Engineer: How does a binder cover a greasy patch while satisfying the arginines, histidines and backbone groups around it? That is the problem at this site on a bacterial VapC family toxin, from a type II toxin-antitoxin system.

The target is: MIILDTHTLIWFIMNDVKLSNNAKKLVVSSEAVFVSVATLWEIAIKMSIGKLSLDGDFDDLFPAQLLANELKVLPIHVDHLSQVSQLPLHHRDPFDRLIIAQGMVENMPIISRDAAFDAYPVKRIW

The starting minibinder, 81 residues long, is: RRNAFDFLAFLSPEDRALVESFMAEFKSGPDGAKVLNAYIKIVLGKEGMSEESKVYLAAAIFTAYYLLYGDDDDDDDDDDQ

This is the structural model for those sequences.
Amino acid sequence: MIILDTHTLIWFIMNDVKLSNNAKKLVVSSEAVFVSVATLWEIAIKMSIGKLSLDGDFDDLFPAQLLANELKVLPIHVDHLSQVSQLPLHHRDPFDRLIIAQGMVENMPIISRDAAFDAYPVKRIW
Amino acid sequence: RRNAFDFLAFLSPEDRALVESFMAEFKSGPDGAKVLNAYIKIVLGKEGMSEESKVYLAAAIFTAYYLLYGDDDDDDDDDDQ
Repeated sequence: MIILDTHTLIWFIMNDVKLSNNAKKLVVSSEAVFVSVATLWEIAIKMSIGKLSLDGDFDDLFPAQLLANELKVLPIHVDHLSQVSQLPLHHRDPFDRLIIAQGMVENMPIISRDAAFDAYPVKRIW
Repeated sequence: RRNAFDFLAFLSPEDRALVESFMAEFKSGPDGAKVLNAYIKIVLGKEGMSEESKVYLAAAIFTAYYLLYGDDDDDDDDDDQ
């Protein structure tokens, strides 16, 4: 089981060259690929304030993309929040901190280009 | 920006006040992640609130944090160095 960070999901659905070949292969070939509710939330916010533009509205795009690519939604639980509240202050992005906390609690590797994740006890793959 | 903060209208008066307190403290201090950790602990400690409600209130705090801090990120924490 693996979890995508927000940029990995965006680059995957956009076919962006910033997505590594290894990350692309893992998303396509893995049996259980998770996207956090936190990632979907961040994308919705970015689209609503004009910082992210995709081919379609959030409501049209994301149900289809999750289904087409067999991406599972990872809900947020109180255990994830408890872990976030204890994270050292190495990384400041709130949604990344939540995804890191989820990876720690659920023992899931995170597909992310961001080496700052390596400051935490979580496996990062890129 | 008014649209970005429309989520505040869906909170109870008490929950909205907590999110607004977070935003004020975030703006006054240099370390938003420390403020975030503190407020998540406050949410987790609320008595009489269901797990689902705690998750919802925490999510409102994450949204507020992002709107005040994170809209210029390129892949890194941008200014803490």

Analyst: The binder begins with its second helix against target Leu81 and Ser85, and its third across target Trp41, Ile45 and Pro94. Every structure here is predicted, and every binding outcome is computed from those structures rather than measured.

Engineer: What does Gly70Leu + Asp72Lys do to the binder? Neither position, late in the third helix, has a steady partner on the target.

Analyst: Predicted binding is stronger, making this the current lead. Leu70 only grazes target Ile49 and Lys51, and Lys72 finds no partner. The pose shifts, however, bringing binder Ala33 against target Arg92 and binder Tyr66 into a hydrogen bond with target Glu42, so the benefit may be indirect.

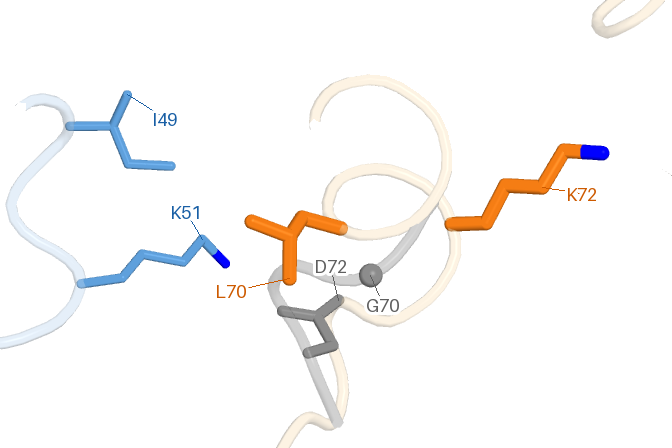
Gly70Leu + Asp72Lys near target Ile49 and Lys51, with old side chains gray, new ones orange and target residues blue. Throughout, dashed lines are the polar contacts of just the one model drawn; a bond that most other predictions lack is treated as absent in the text.

Engineer: What about Ala59Leu + Phe62Ala + Thr63Ser + Tyr69Gln in that helix? Ala59 touches target Trp41, and Thr63 hydrogen-bonds to it. Phe62 covers a hydrophobic patch including target Phe95 and Leu98, while Tyr69 lies along target Arg92 to Pro94.

Analyst: This candidate comes out ahead in the prediction and is carried forward. Leu59 spans target Trp41 and Ile76, and binder Glu51 gains hydrogen bonds to target His77 and the Val78 backbone. Ala62 keeps only faint contact, Gln69 nothing steady, and Ser63 lacks the hydrogen bond. Redistributing bulk may let the helix settle better.

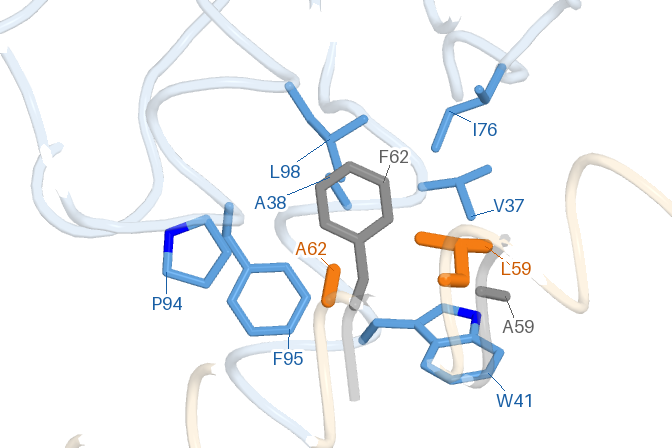
Phe62Ala + Ala59Leu with target Trp41, Ile76, Phe95 and Leu98.

Engineer: Consider Phe7Tyr + Ala33Thr + Ser63Thr + Tyr65Leu. Loop residue Phe7 brushes target Trp41, and Ser63 rests on it. Ala33, in the second helix, touches target Arg92, whose backbone accepts a hydrogen bond from binder Tyr65.

Analyst: The set gives stronger predicted binding and joins the current lead. Tyr7 settles against target Trp41, and Thr63 restores the hydrogen bond there. Thr33 meets target Leu89 and Arg97 and bonds to the Arg92 backbone, while Leu65 keeps only target Pro94. Fuller packing on both sides of the site probably helps.

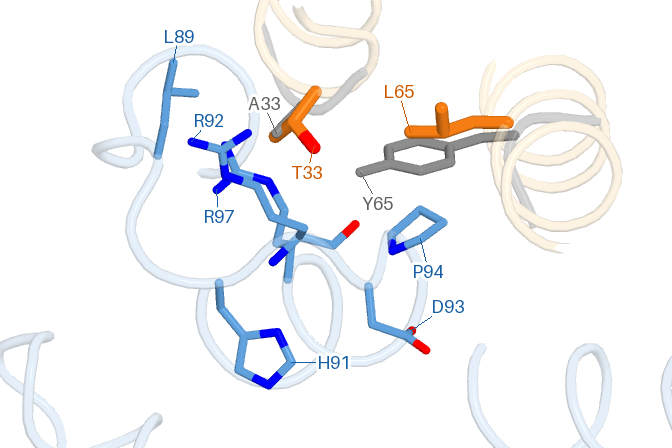
Ala33Thr + Tyr65Leu with target Leu89, Arg92, Pro94 and Arg97.

Engineer: And Asn37Thr + Asp80Trp? From the second helix, Asn37 hydrogen-bonds to target Arg97 and the Leu87 backbone. Asp80, in the tail, skims target His7.

Analyst: Predicted binding is far weaker. Thr37 still touches target Ser85 but makes neither bond, and binder Asp31 loses its salt bridge to target Arg92. Trp80 finds new packing around target His7, Ile10 and Leu52, apparently without compensating. Threonine probably cannot match the reach of asparagine's amide, which can donate and accept hydrogen bonds.

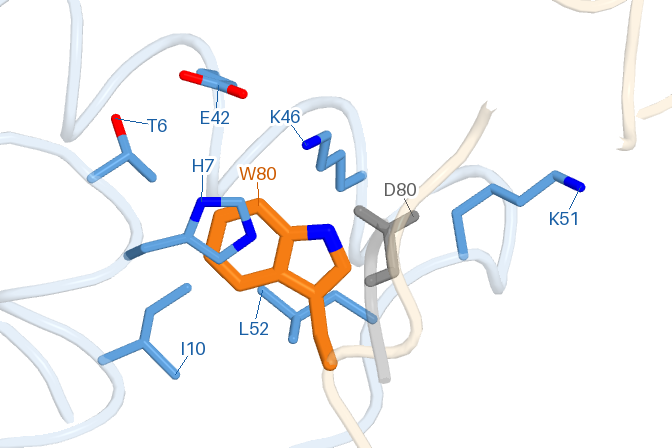
Asp80Trp with target Thr6, His7, Ile10, Lys46 and Leu52.

Engineer: How does Ala4Arg + Pro30Ala fare? Both sit in loops, Ala4 just reaching target Ile45 and Pro30 making no lasting contact.

Analyst: It comes out ahead in the prediction, and both mutations are kept. Neither new residue holds onto the target. Binder Phe5 gains contact with target Ala44, but the contacts do not really explain the improvement.

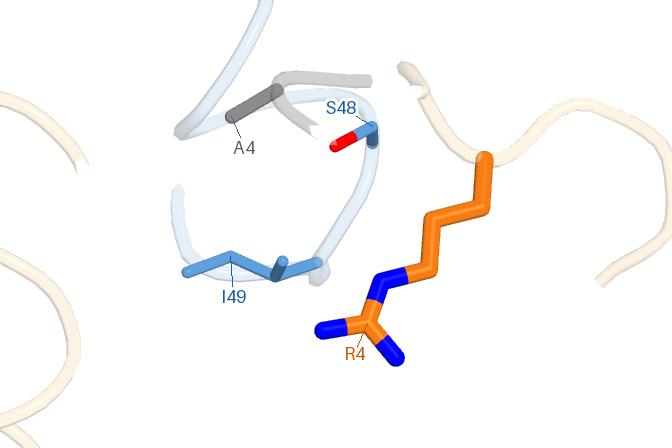
Ala4Arg near target Ser48 and Ile49, with the old binder overlaid on the new pose.

Engineer: Take Ile40Leu + Lys41Arg + Glu51Phe + Leu65Ser. In the second helix, Ile40 meets target Leu81, Val84 and Ser85, and Lys41 shares that serine. In the third, Glu51 bonds to target His77 and Val78, and Leu65 touches target Pro94.

Analyst: Here predicted binding is weaker. Arg41 adds a hydrogen bond to the target Ser85 backbone and Ser65 stays on target Pro94, but Leu40 retains only target Val84. Phe51 rests on target Val78 without either bond. Thinner packing and lost polar pairing could both contribute.

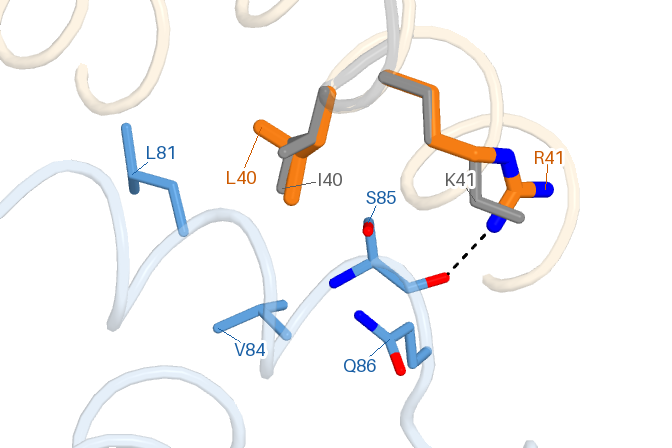
Ile40Leu + Lys41Arg with target Leu81, Val84 and Ser85.

Engineer: What happens with Lys34Val + Val55Trp? Lys34, in the second helix, leans on target Leu89, and Val55, in the third, on target Ile76.

Analyst: The pair comes out behind the current lead in the prediction. Val34 keeps its partner and Trp55 adds target Val37 and Trp41, yet binder Asn37 loses its bond to the target Leu87 backbone. The large ring may nudge the binder out of position, so extra contact need not mean a better fit.

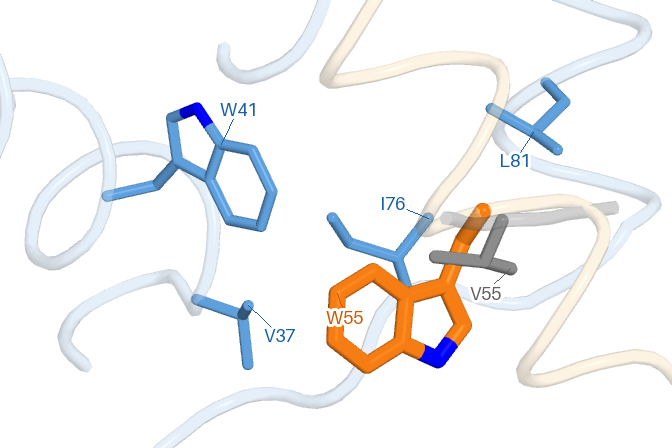
Val55Trp with target Val37, Trp41, Ile76 and Leu81.

Engineer: And Lys34Ala + Asn37Phe + Glu51His + Val55Ile? Lys34 and Val55 touch target Leu89 and Ile76, while Asn37 and Glu51 hydrogen-bond at target Arg97 and His77.

Analyst: Predicted binding is much weaker, and no reliable placement emerges, so the new contacts are unknown. Replacing both hydrogen-bonding residues together is a plausible cause.

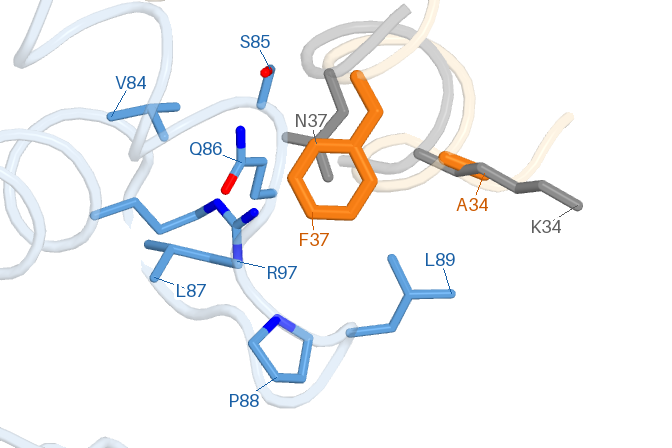
Asn37Phe + Lys34Ala with target Ser85, Leu87, Leu89 and Arg97.

Engineer: What of Phe5Leu + Ala58Ile + Thr63Val + Leu67Phe? Loop residue Phe5 covers target Trp41, Ala44 and Ile45. Along the third helix, Ala58 touches target Leu81, Thr63 bonds to target Trp41, and Leu67 meets target Ile49.

Analyst: This candidate falls far behind in the prediction. Ile58 keeps its partner and Phe67 adds target Ile45, but Leu5 merely brushes target Ser48. Val63, shaped like threonine without the hydroxyl, packs but cannot make the hydrogen bond. Losing the loop's aromatic cover may matter as much as losing that hydroxyl.

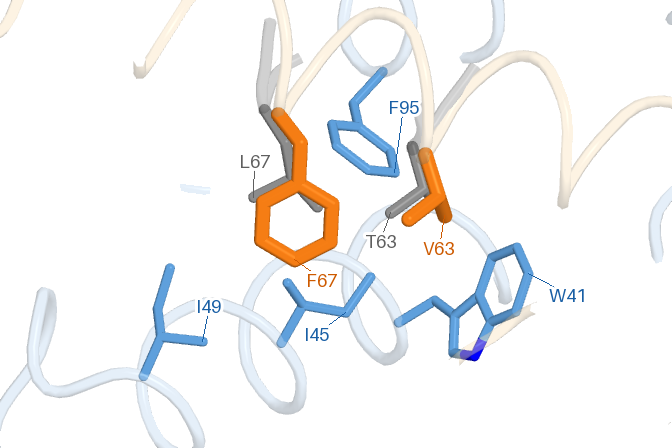
Thr63Val + Leu67Phe with target Trp41, Ile45, Ile49 and Phe95.

Engineer: How about Arg2Pro + Glu20Asp + Tyr56Phe + Gln69Arg? Arg2, in a loop, and Glu20, in the first helix, have no steady partners. In the third helix, Tyr56 rests on target Trp41 and Gln69 grazes target Arg92 and Pro94.

Analyst: Predicted binding is essentially unchanged, so the current lead stays. Pro2 and Asp20 remain unengaged, and Phe56 keeps target Trp41, suggesting the tyrosine hydroxyl is dispensable. Arg69 bonds to the backbone of target Arg92 but brings positive charges together, effects that may cancel.

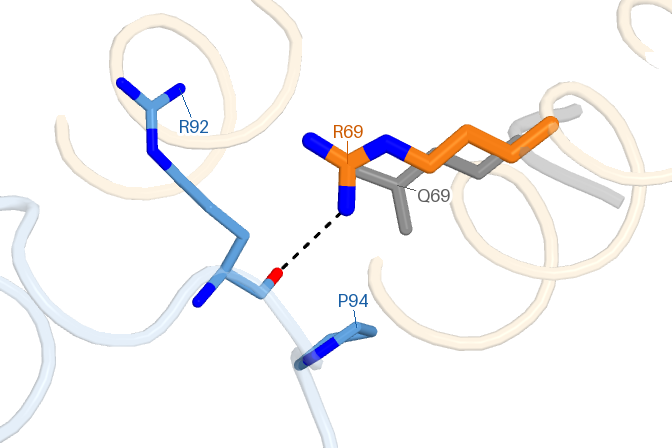
Gln69Arg with target Arg92 and Pro94.

Engineer: Consider Leu36Tyr + Glu51Tyr + Thr63Ile + Gln69Leu. Leu36, in the second helix, touches target Pro94, which Gln69 skims. Glu51 and Thr63 bond to target His77 and Trp41, respectively.

Analyst: The result is far weaker predicted binding. All the replacements find packing on the target: Tyr36 at Val84 and Pro94, Tyr51 at Val78, Ile63 at Trp41, Ile45 and Phe95, and Leu69 at Arg92. But the hydrogen bonds from binder positions 51 and 63 vanish, along with binder Asp31's salt bridge. Packing seems a poor substitute for them collectively.

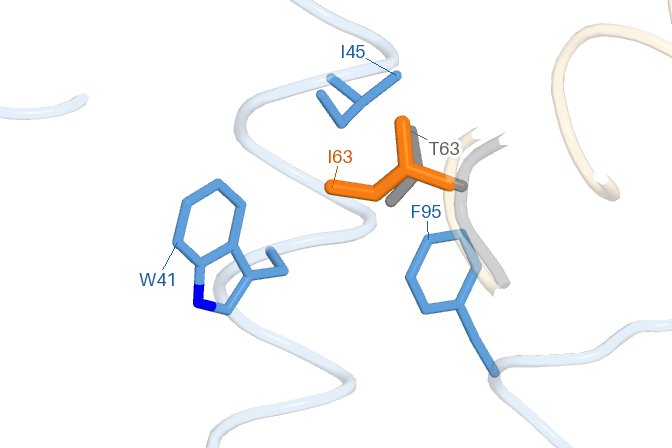
Thr63Ile with target Trp41, Ile45 and Phe95.

Engineer: And Tyr7Leu + Glu51Thr + Val55Phe + Tyr66Glu? Tyr7 covers target Trp41 and Ile45, Glu51 and Val55 hold target Ile76 to Val78, and Tyr66 lies against target Ile45, Lys46 and Phe95.

Analyst: It comes out far behind in the prediction, without a trustworthy bound arrangement to inspect. Removing both tyrosines and placing a charge beside hydrophobic surface could be costly, as could shortening binder Glu51.

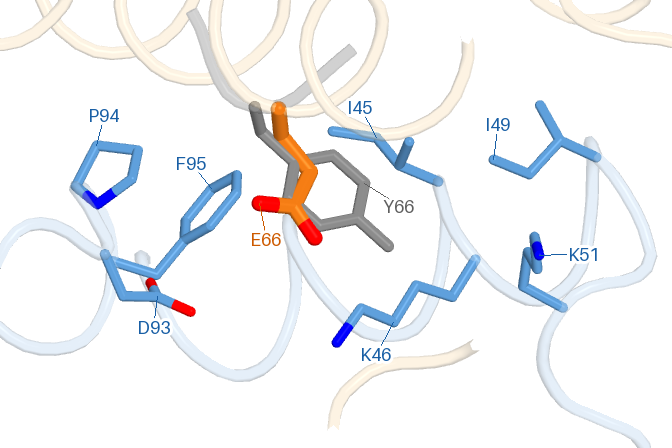
Tyr66Glu with target Ile45, Lys46 and Phe95.

Engineer: What does Asn3Ser + Tyr56Leu do? Loop residue Asn3 has no stable contact, and Tyr56 sits against target Trp41.

Analyst: The prediction puts it about level with the current lead, which is retained. Ser3 stays free and Leu56 still meets target Trp41, although binder Phe5 and Tyr7 lose some packing. Binder position 56 apparently does not require an aromatic ring.

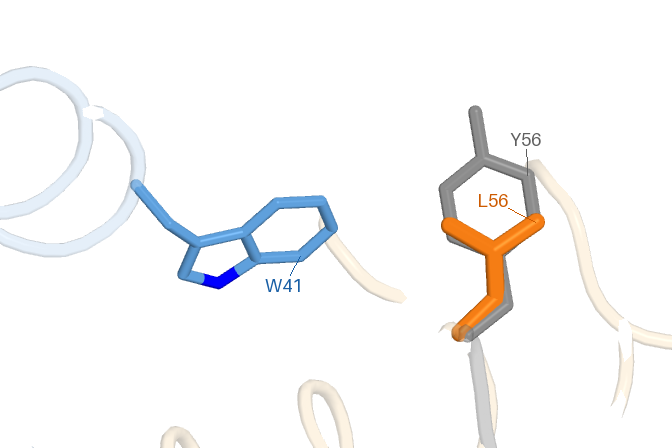
Tyr56Leu with target Trp41.

Engineer: And Leu36Phe + Thr63Ser? Leu36 touches target Pro94, while Thr63 bonds to target Trp41 and rests on target Ile45.

Analyst: Predicted binding is about the same, and neither mutation is kept. Phe36 adds target Val84 as binder Ile40 loses it. Ser63 makes only glancing contacts, without the hydrogen bond. That bond therefore seems not to be essential, unless Phe36 masks its loss.

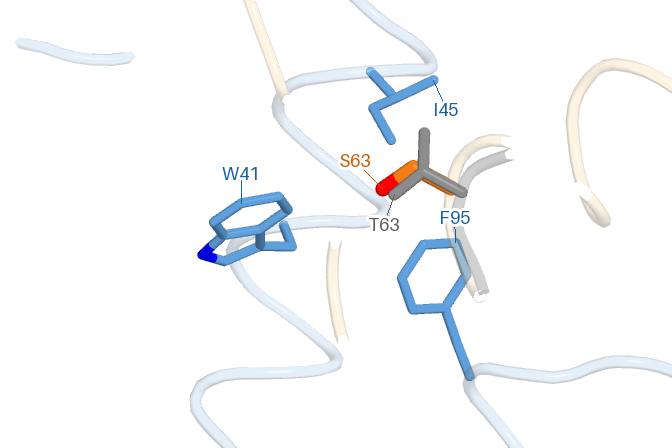
Thr63Ser with target Trp41, Ile45 and Phe95.

Engineer: What about Tyr56Ile + Thr63Phe? Both old residues engage target Trp41, one by packing and one by hydrogen bonding.

Analyst: Together they make predicted binding much weaker. Ile56 loses steady contact, while Phe63 lies against target Trp41, Ile45 and Phe95. Farther away, binder Glu51 loses its bond to target His77, suggesting that a ring in threonine's place may disturb how the helix sits. Ile56 could share the blame.

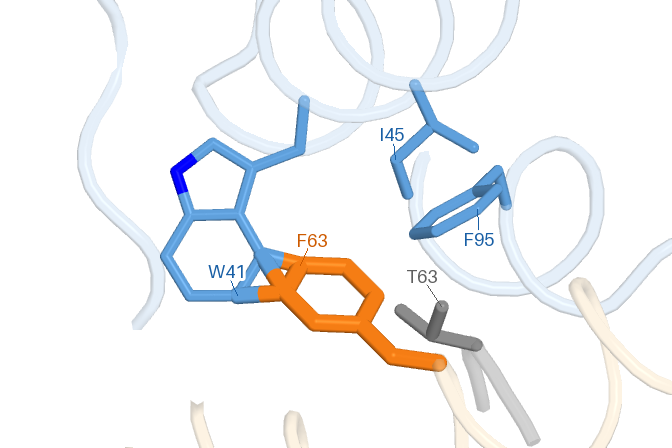
Thr63Phe with target Trp41, Ile45 and Phe95.

Engineer: How does Asn37Ala + Glu51Trp + Ala62Lys + Leu67Ile fare? Asn37 and Glu51 make their hydrogen bonds at target Arg97 and His77, Ala62 brushes target Pro94 and Leu98, and Leu67 meets target Ile49.

Analyst: It lands far behind in the prediction, and its position on the target is too uncertain to assign contacts. Replacing both polar residues while pointing lysine toward a hydrophobic patch is a likely explanation.

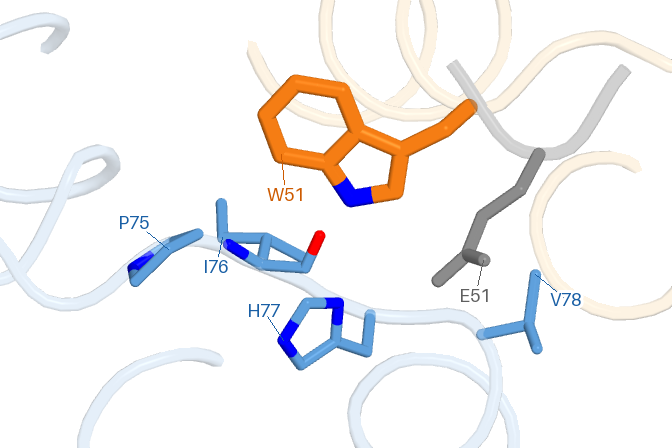
Glu51Trp near target Ile76, His77 and Val78, with the variant overlaid on the earlier design's pose.

Engineer: Which design is best overall?

Analyst: The lead established by Ala4Arg + Pro30Ala, which also carries Phe7Tyr + Ala33Thr + Ala59Leu + Phe62Ala + Tyr65Leu + Tyr69Gln + Gly70Leu + Asp72Lys. Its predicted binding is far stronger than the starting design's, and its interface is modelled with confidence.

Its sequence is: RRNRFDYLAFLSPEDRALVESFMAEFKSGADGTKVLNAYIKIVLGKEGMSEESKVYLALAIATALYLLQLDKDDDDDDDDQ

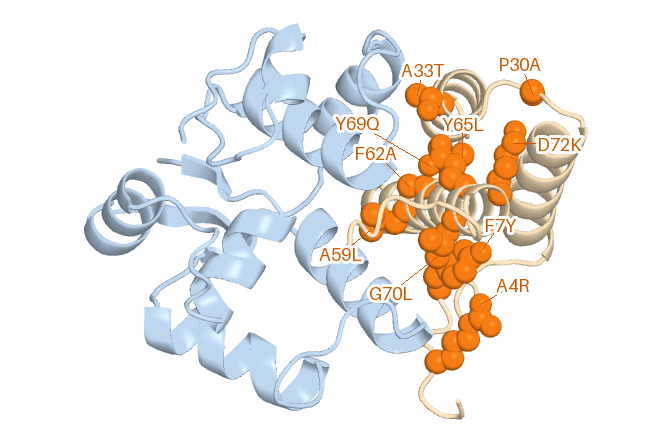
The whole final complex, with the target pale blue, the binder pale orange and side chains that differ from the start as orange spheres.

Engineer: So what does this target want from a binder?

Analyst: The predictions favor hydrophobic cover with well-placed polar partners. Binder Phe5, Tyr7, Leu59 and Tyr66 cover target Trp41 and Ile45, helped by tyrosine, phenylalanine or leucine at position 56. Aliphatic binder Ile40 and Leu44 cover the region around target Leu81.

Among the binder's polar residues, they favor the Asn37 amide for target Leu87 and Arg97, the Glu51 carboxylate for target His77 and Val78, and Asp31 opposite target Arg92. Binder position 63 suits small, hydroxyl-bearing threonine or serine, whereas every candidate with valine, isoleucine or phenylalanine there falls far behind.

Because the mutations come in groups, these preferences remain inferences. The predictions argue against replacing binder Asn37 or Glu51, enlarging Val55, putting charge at positions 62 or 66, and trading polar pairing for extra bulk.